# Reading the interface between a minibinder and a transposase-like protein

Our starting design is a helical minibinder of 92 residues, lying across the strands and one helix of its target, the transposase IS4-like domain-containing protein from Mycoplasmopsis felis. All the structures we discuss are computed, so take every effect on binding as a prediction, not a measurement.

Here is the target: MNDDYKYKERQMLIQHNKDDSKLYERKQVISISKLRAKVDAYNRNIEIKNFKKHQNADGYVNEKAMIGSKKSKYFKQINKSKYVLDVEKIEYDKQFDGIYVYETSLINIHPNEIISMYSEQWRIEENFRTLKIILQ

And here is the starting binder: DKKELKEFAKLLDKISRKANRNGLDKELRKILTALYFMAEFFTPEEFKKAFKVFYKRMKKTGLDKQLKKFLKENFDPEERKEFERFKKIFLK

Modelled complex:
Amino acid sequence: MNDDYKYKERQMLIQHNKDDSKLYERKQVISISKLRAKVDAYNRNIEIKNFKKHQNADGYVNEKAMIGSKKSKYFKQINKSKYVLDVEKIEYDKQFDGIYVYETSLINIHPNEIISMYSEQWRIEENFRTLKIILQ
Amino acid sequence: DKKELKEFAKLLDKISRKANRNGLDKELRKILTALYFMAEFFTPEEFKKAFKVFYKRMKKTGLDKQLKKFLKENFDPEERKEFERFKKIFLK
């Protein structure tokens, strides 16, 4: 199955730590994929459904309702006993749907190979759907 | 407009490169990198939506002040003026 995506690369010198003046030559590769965007949105909807599954009539999830259950990242605690849906984080995460940035020391490797090499990590880290920089 | 987005992409490329070279805060470097690439690939309307969301987050986390300080320390007044002009356009 082909994942049609756009990509771009740029090469630069990076200082990883403000206190360490050493510069590393790295390549940044971005991929933008409609297929991955659909999967990201689907997985986000699973997280939202998890919140709604425990939601009571007033729109909250009570802490007691979550005993023995794992809370998704969209549970925003408003007090000791209550959660609301984190609409702000949902909107923020939507901006990253299908967008992945890779940062690598593999300067001489084609972007398609870099993207292929790291694409499987996306599934393992789905609960951290912010812009990713993958170091190697 | 497309012309303005192309020009902003060039400025964002400069800003993100220098931010990475100077070891700026990791989250801010990620945001600037994302904005550069989005400016390259998005329509002006798509970019405007994304830029508003990212700038709101930067203000909430204090990264907007860090960015302002970084621009003051590393970019000349004309480049800072250009950034403010583009900011007004895409936050409108």

The binder's first helix offers Asp13 and Ser16 to target Arg10. Its second lays Phe37, Met38 and Phe41 across a patch that includes target Ile30, Ile32 and Ile99. Its third rests against the target helix bearing Glu88, Tyr92, Gln95 and Phe96. We make each mutant from the running best, which for now is this design.

## Glycine 23 to methionine, glutamate 27 to aspartate

Binder Gly23, in a loop, grazes target Gln15 and Lys18, while Glu27 just reaches target Tyr92. With both replacements, the predicted grip on the target is looser than before.

Met23 settles against target Gln15 and His16, and Asp27 has no lasting partner. Perhaps the loop needs glycine's flexibility, though this mutant alone cannot separate the two changes.

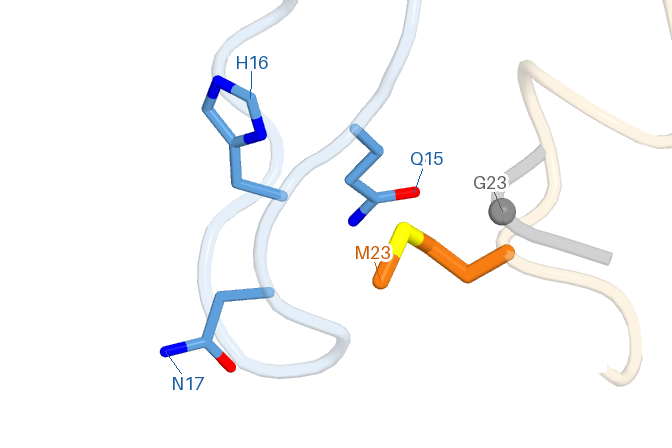
Glycine 23 to methionine near target Gln15 and His16, with the old side chain gray, the new one orange and target residues blue. Dashes in these pictures mark polar contacts in a single prediction; the text goes by what most predictions agree on, which may be fewer bonds.

## Lysine 30 to arginine

Lys30, on the binder's second helix, has no regular contact with the target. Of the two, the running best and the arginine mutant, the better predicted binder is neither.

Arg30 reaches target Phe128, but binder Arg17 stops leaning on target Arg10, so gain and loss may cancel.

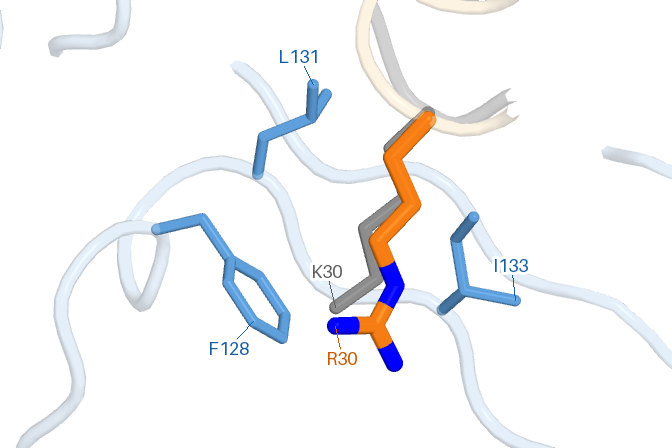
Lysine 30 to arginine, with target Phe128, Leu131 and Ile133.

## Glutamate 27 to aspartate, lysine 49 to alanine

Binder Glu27 brushes target Tyr92, and Lys49, on the third helix, brushes target Glu91 and Gln95. With both shortened, the binder is expected to bind just as before.

The pose shifts, trading some contacts for others, so neither side chain seems essential here. That also turns our suspicion toward Met23 in the earlier pair.

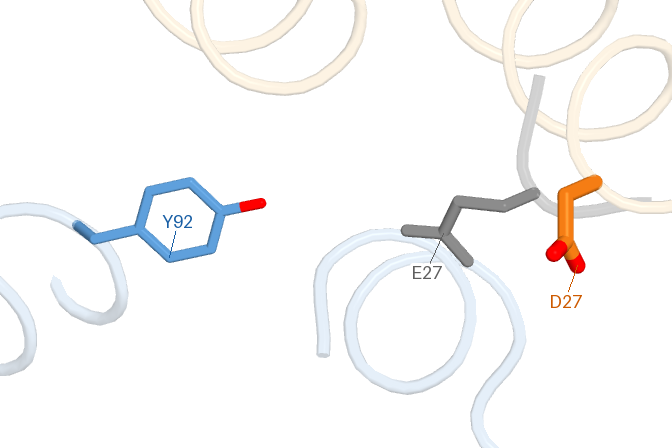
Glutamate 27 to aspartate, beside target Tyr92.

## Valine 53 to threonine

On the binder's third helix, Val53 sits against target Glu91, Tyr92 and Gln95. The threonine mutant's modelled grip is no tighter or looser than before.

Thr53 stays against Tyr92 and hydrogen-bonds to Gln95. A hydroxyl must give up water to make such a bond, which may leave little profit.

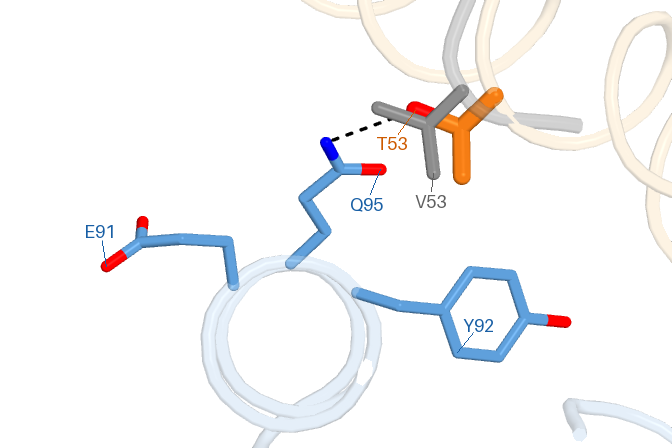
Valine 53 to threonine, among target Glu91, Tyr92 and Gln95.

## Serine 16 to glycine

Binder Ser16 hydrogen-bonds to target Arg10. Between the running best and the glycine mutant, the prediction favors neither.

Gly16 holds nothing on the target, which suggests that the serine's bond contributes little.

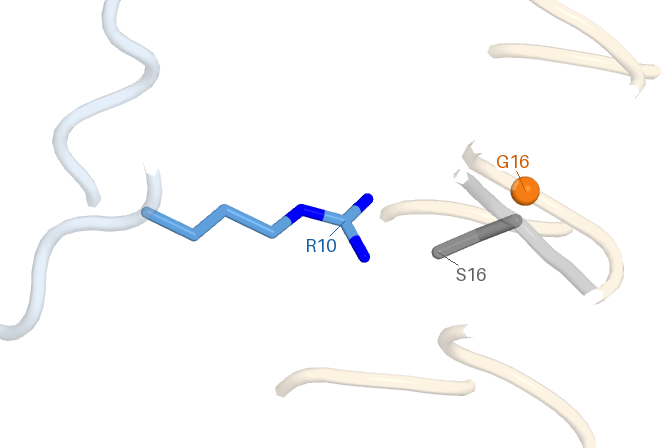
Serine 16 to glycine, beside target Arg10.

## Alanine 34 to serine, arginine 57 to proline

Binder Ala34 lightly touches target Phe96, and Arg57 lies against target Tyr92. With these replacements, the binder is predicted to bind far less avidly.

No reliable pose emerges. Proline lacks the backbone hydrogen a helix needs and may disrupt the third helix, but a polar serine near Phe96 could share the blame.

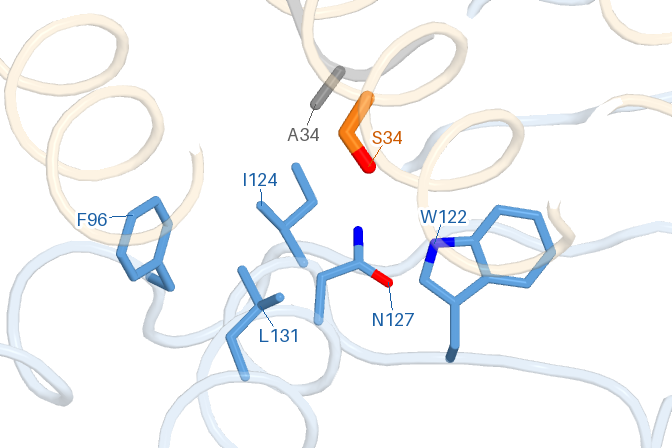
Alanine 34 to serine, with target residues including Phe96, Trp122 and Ile124.

## Lysine 60 to aspartate

Lys60, on the binder's third helix, forms a salt bridge with target Glu88. Reverse its charge, and the computed grip is about what it was.

Asp60 now faces a like charge, while binder Arg29 gains a hydrogen bond to the backbone of target Gln15. Either that compensates, or the bridge is worth little. Our running best is still the starting design.

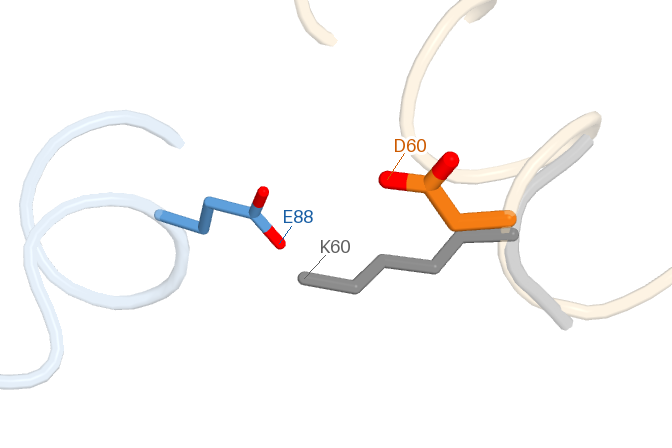
Lysine 60 to aspartate, opposite target Glu88.

## Arginine 29 to lysine, lysine 60 to histidine

Binder Arg29 skims target Ile14, Gln15 and His16, and Lys60 has its bridge to target Glu88. Of the running best and this mutant, the better predicted binder is the mutant, so we carry both replacements forward.

His60 rests on Glu88 and hydrogen-bonds to it, while Lys29 has no stable target partner. Elsewhere, binder Arg21, Glu40 and Phe41 gain packing against target Leu13, Lys8 and Tyr7, respectively. Closer seating on the strands may explain the gain, but we cannot credit either replacement alone.

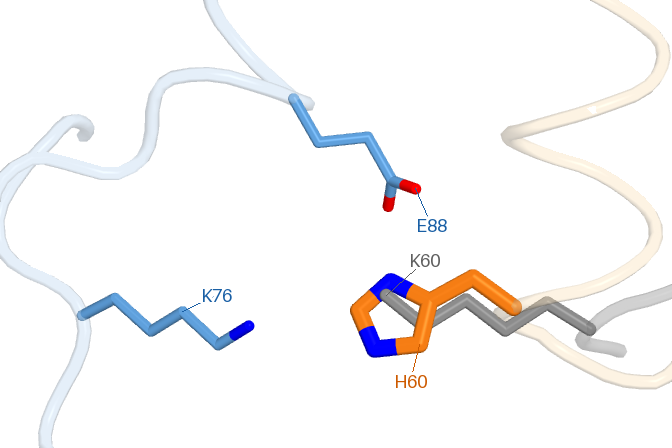
Lysine 60 to histidine, with target Lys76 and Glu88.

## Phenylalanine 37 to leucine

Phe37, on the binder's second helix, lies against target Lys8, Arg10 and Ile30. With leucine there, the binder is expected to bind more avidly, and this becomes the running best.

Notice the change of partners: Leu37 nestles among target Ile30, Ile32 and Ile99. A smaller, branched side chain probably fits this greasy patch better than a flat ring. Binder Glu27, Thr33 and Tyr36 also gain packing.

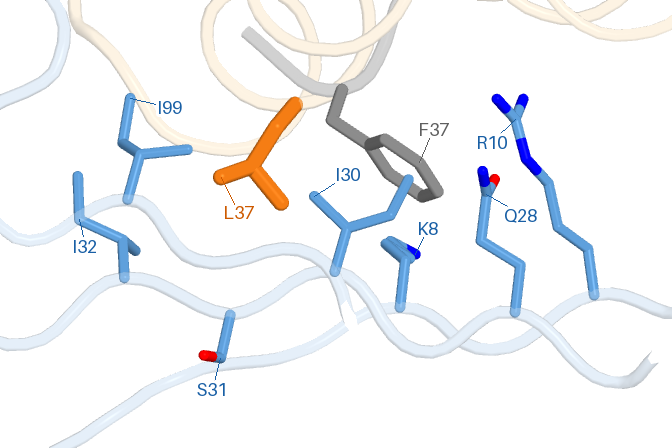
Phenylalanine 37 to leucine, with target residues including Lys8, Arg10, Ile30, Ile32 and Ile99.

## Alanine 50 to asparagine

Ala50, on the binder's third helix, only just meets target Gln95. The asparagine mutant's predicted grip is looser than before.

Asn50 makes the same glancing touch, so the contacts don't explain the loss.

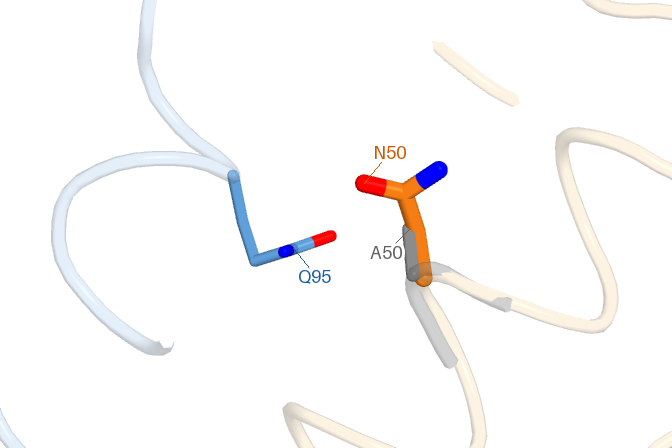
Alanine 50 to asparagine, beside target Gln95.

## Aspartate 13 to tryptophan

Back on the first helix, binder Asp13 forms a salt bridge with target Arg10. Of the running best and the tryptophan mutant, the better modelled binder is the running best, by far.

We have no dependable pose to inspect. The lost charge pair, the bulky ring or both could be responsible.

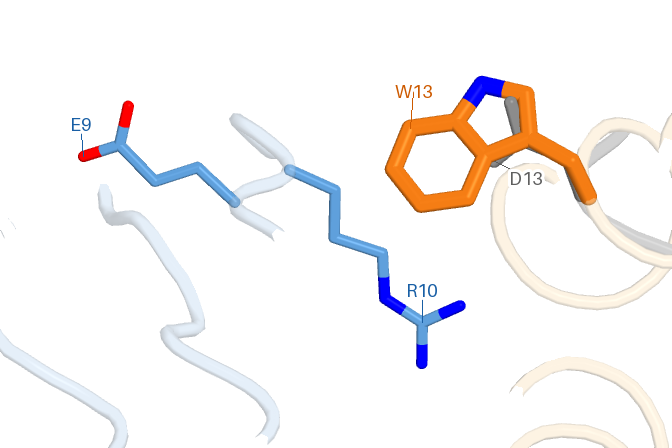
Aspartate 13 to tryptophan, with target Glu9 and Arg10.

## Alanine 50 to leucine

We return to binder Ala50 and its faint contact with target Gln95. With leucine, the binder is predicted to bind much less avidly.

Leu50 presses against target Gln95, Phe96 and Ile99, but the pose moves and binder Glu27 lets go of target Tyr92. Since asparagine also loses, this position probably has little room to spare.

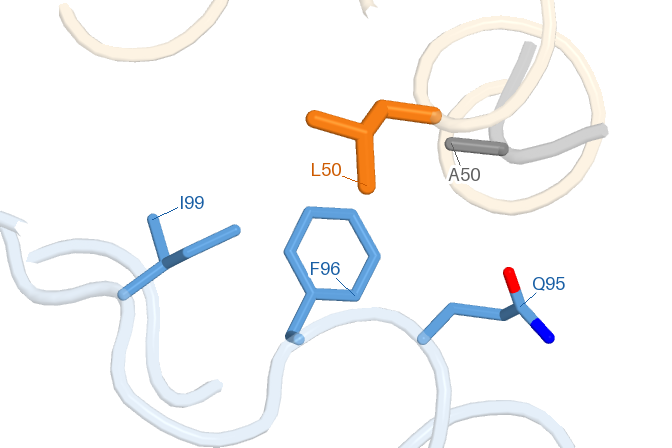
Alanine 50 to leucine, among target Gln95, Phe96 and Ile99.

## Arginine 57 to histidine

Binder Arg57 rests on target Tyr92, near the like charge of target Lys89. The histidine mutant's computed grip is far looser than before.

His57 still meets Tyr92, yet binder Glu27, Lys30 and Tyr36 all lose packing. Arginine's long side chain may help seat the second helix as well, which could outweigh any repulsion.

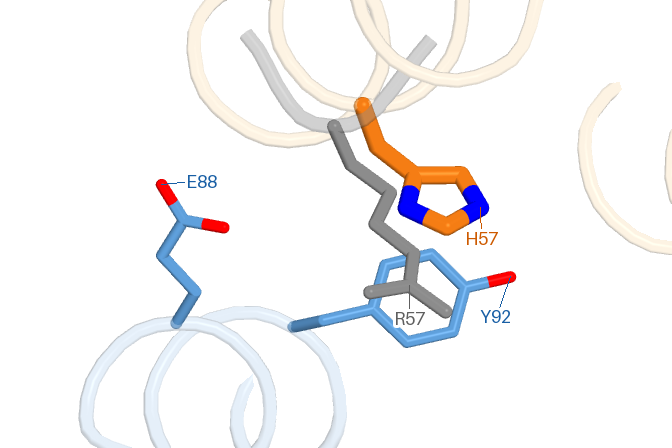
Arginine 57 to histidine, with target Glu88 and Tyr92.

## Tyrosine 36 to aspartate

Tyr36, on the binder's second helix, covers target Lys8, Arg10 and Ile30. Of the running best and the aspartate mutant, neither is predicted to bind better, and we keep tyrosine.

Asp36 forms salt bridges with both Lys8 and Arg10. Charge pairing apparently makes up for the lost packing.

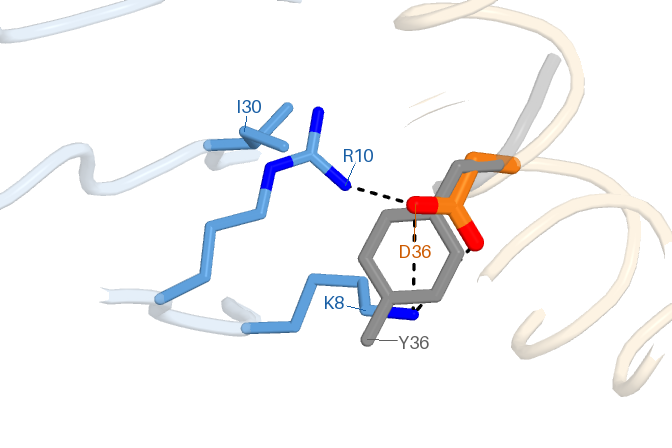
Tyrosine 36 to aspartate, with target Lys8, Arg10 and Ile30.

## Threonine 33 to glutamate, phenylalanine 54 to tyrosine

Binder Thr33 touches target Ile30, while Phe54 sits among target Tyr92, Gln95 and Phe96. With both replaced, the binder is expected to bind far less avidly.

The pose is uncertain. Either change could force a polar group into a snug, largely nonpolar spot, and we cannot tell which matters more.

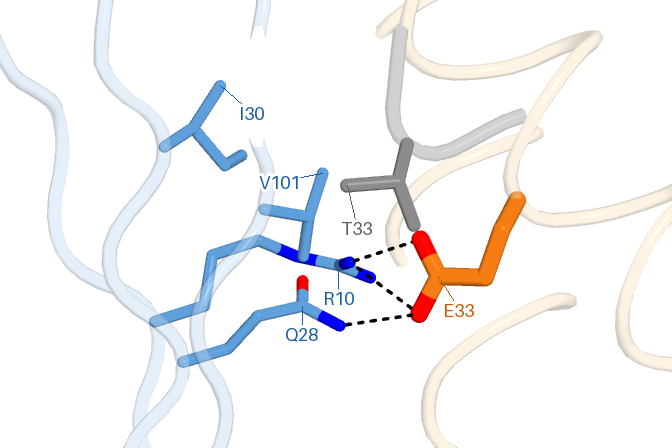
Threonine 33 to glutamate, with target Arg10, Gln28, Ile30 and Val101.

## Threonine 33 to tyrosine

Here binder Thr33, against target Ile30, changes alone. The tyrosine mutant's predicted grip is much looser than before.

Again the binder finds no convincing placement. Crowding is a plausible reason, and would fit the glutamate mutant too.

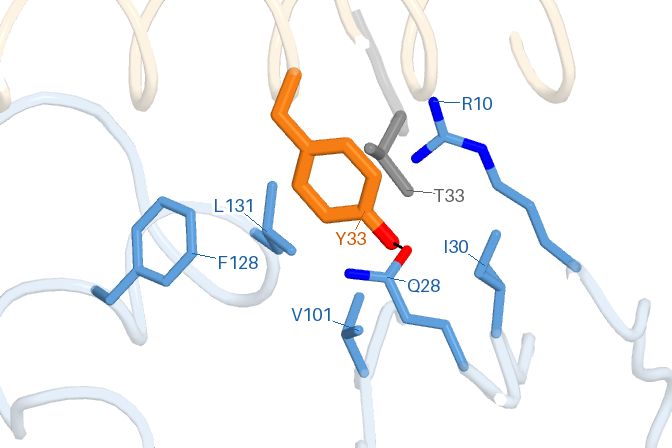
Threonine 33 to tyrosine, with target residues including Arg10, Ile30 and Val101.

## What this target wants from a binder

The overall best carries arginine 29 to lysine, phenylalanine 37 to leucine and lysine 60 to histidine, and its predicted binding is far better than the starting design's.

Here is its sequence: DKKELKEFAKLLDKISRKANRNGLDKELKKILTALYLMAEFFTPEEFKKAFKVFYKRMKHTGLDKQLKKFLKENFDPEERKEFERFKKIFLK

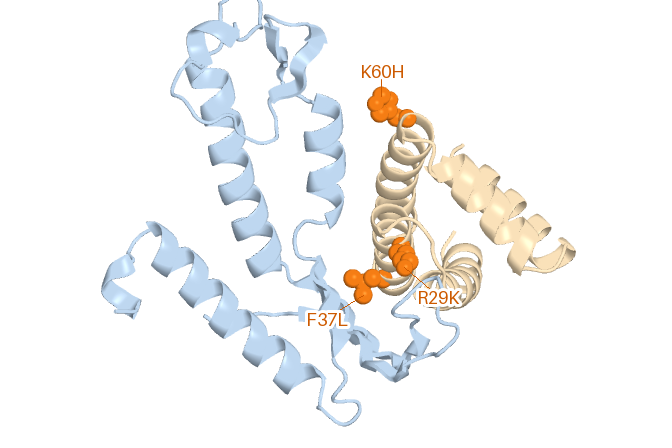
The whole final complex, with the target pale blue, the binder pale orange and the side chains that differ from the start as orange spheres.

The predictions favor a nonpolar center, with leucine rather than phenylalanine at binder position 37 against target Ile30, Ile32 and Ile99, and Met38 alongside. Against the target helix, they favor a long arginine at binder position 57 and a small alanine at 50. Binder Phe54 sits there too, though it is never changed alone.

Facing the target's basic residues, they favor keeping binder Asp13, while position 36 accepts either an aromatic ring or an acid. Binder Lys29 and His60 are favored as a pair, and positions 16, 30 and 53 tolerate the replacements tried on the starting design.

They argue against bulk at binder positions 13, 33 and 50 and, less certainly, against proline in the third helix or replacing the loop's Gly23. In these models, a side chain that lets the whole binder sit well seems to matter more than one that adds contacts of its own.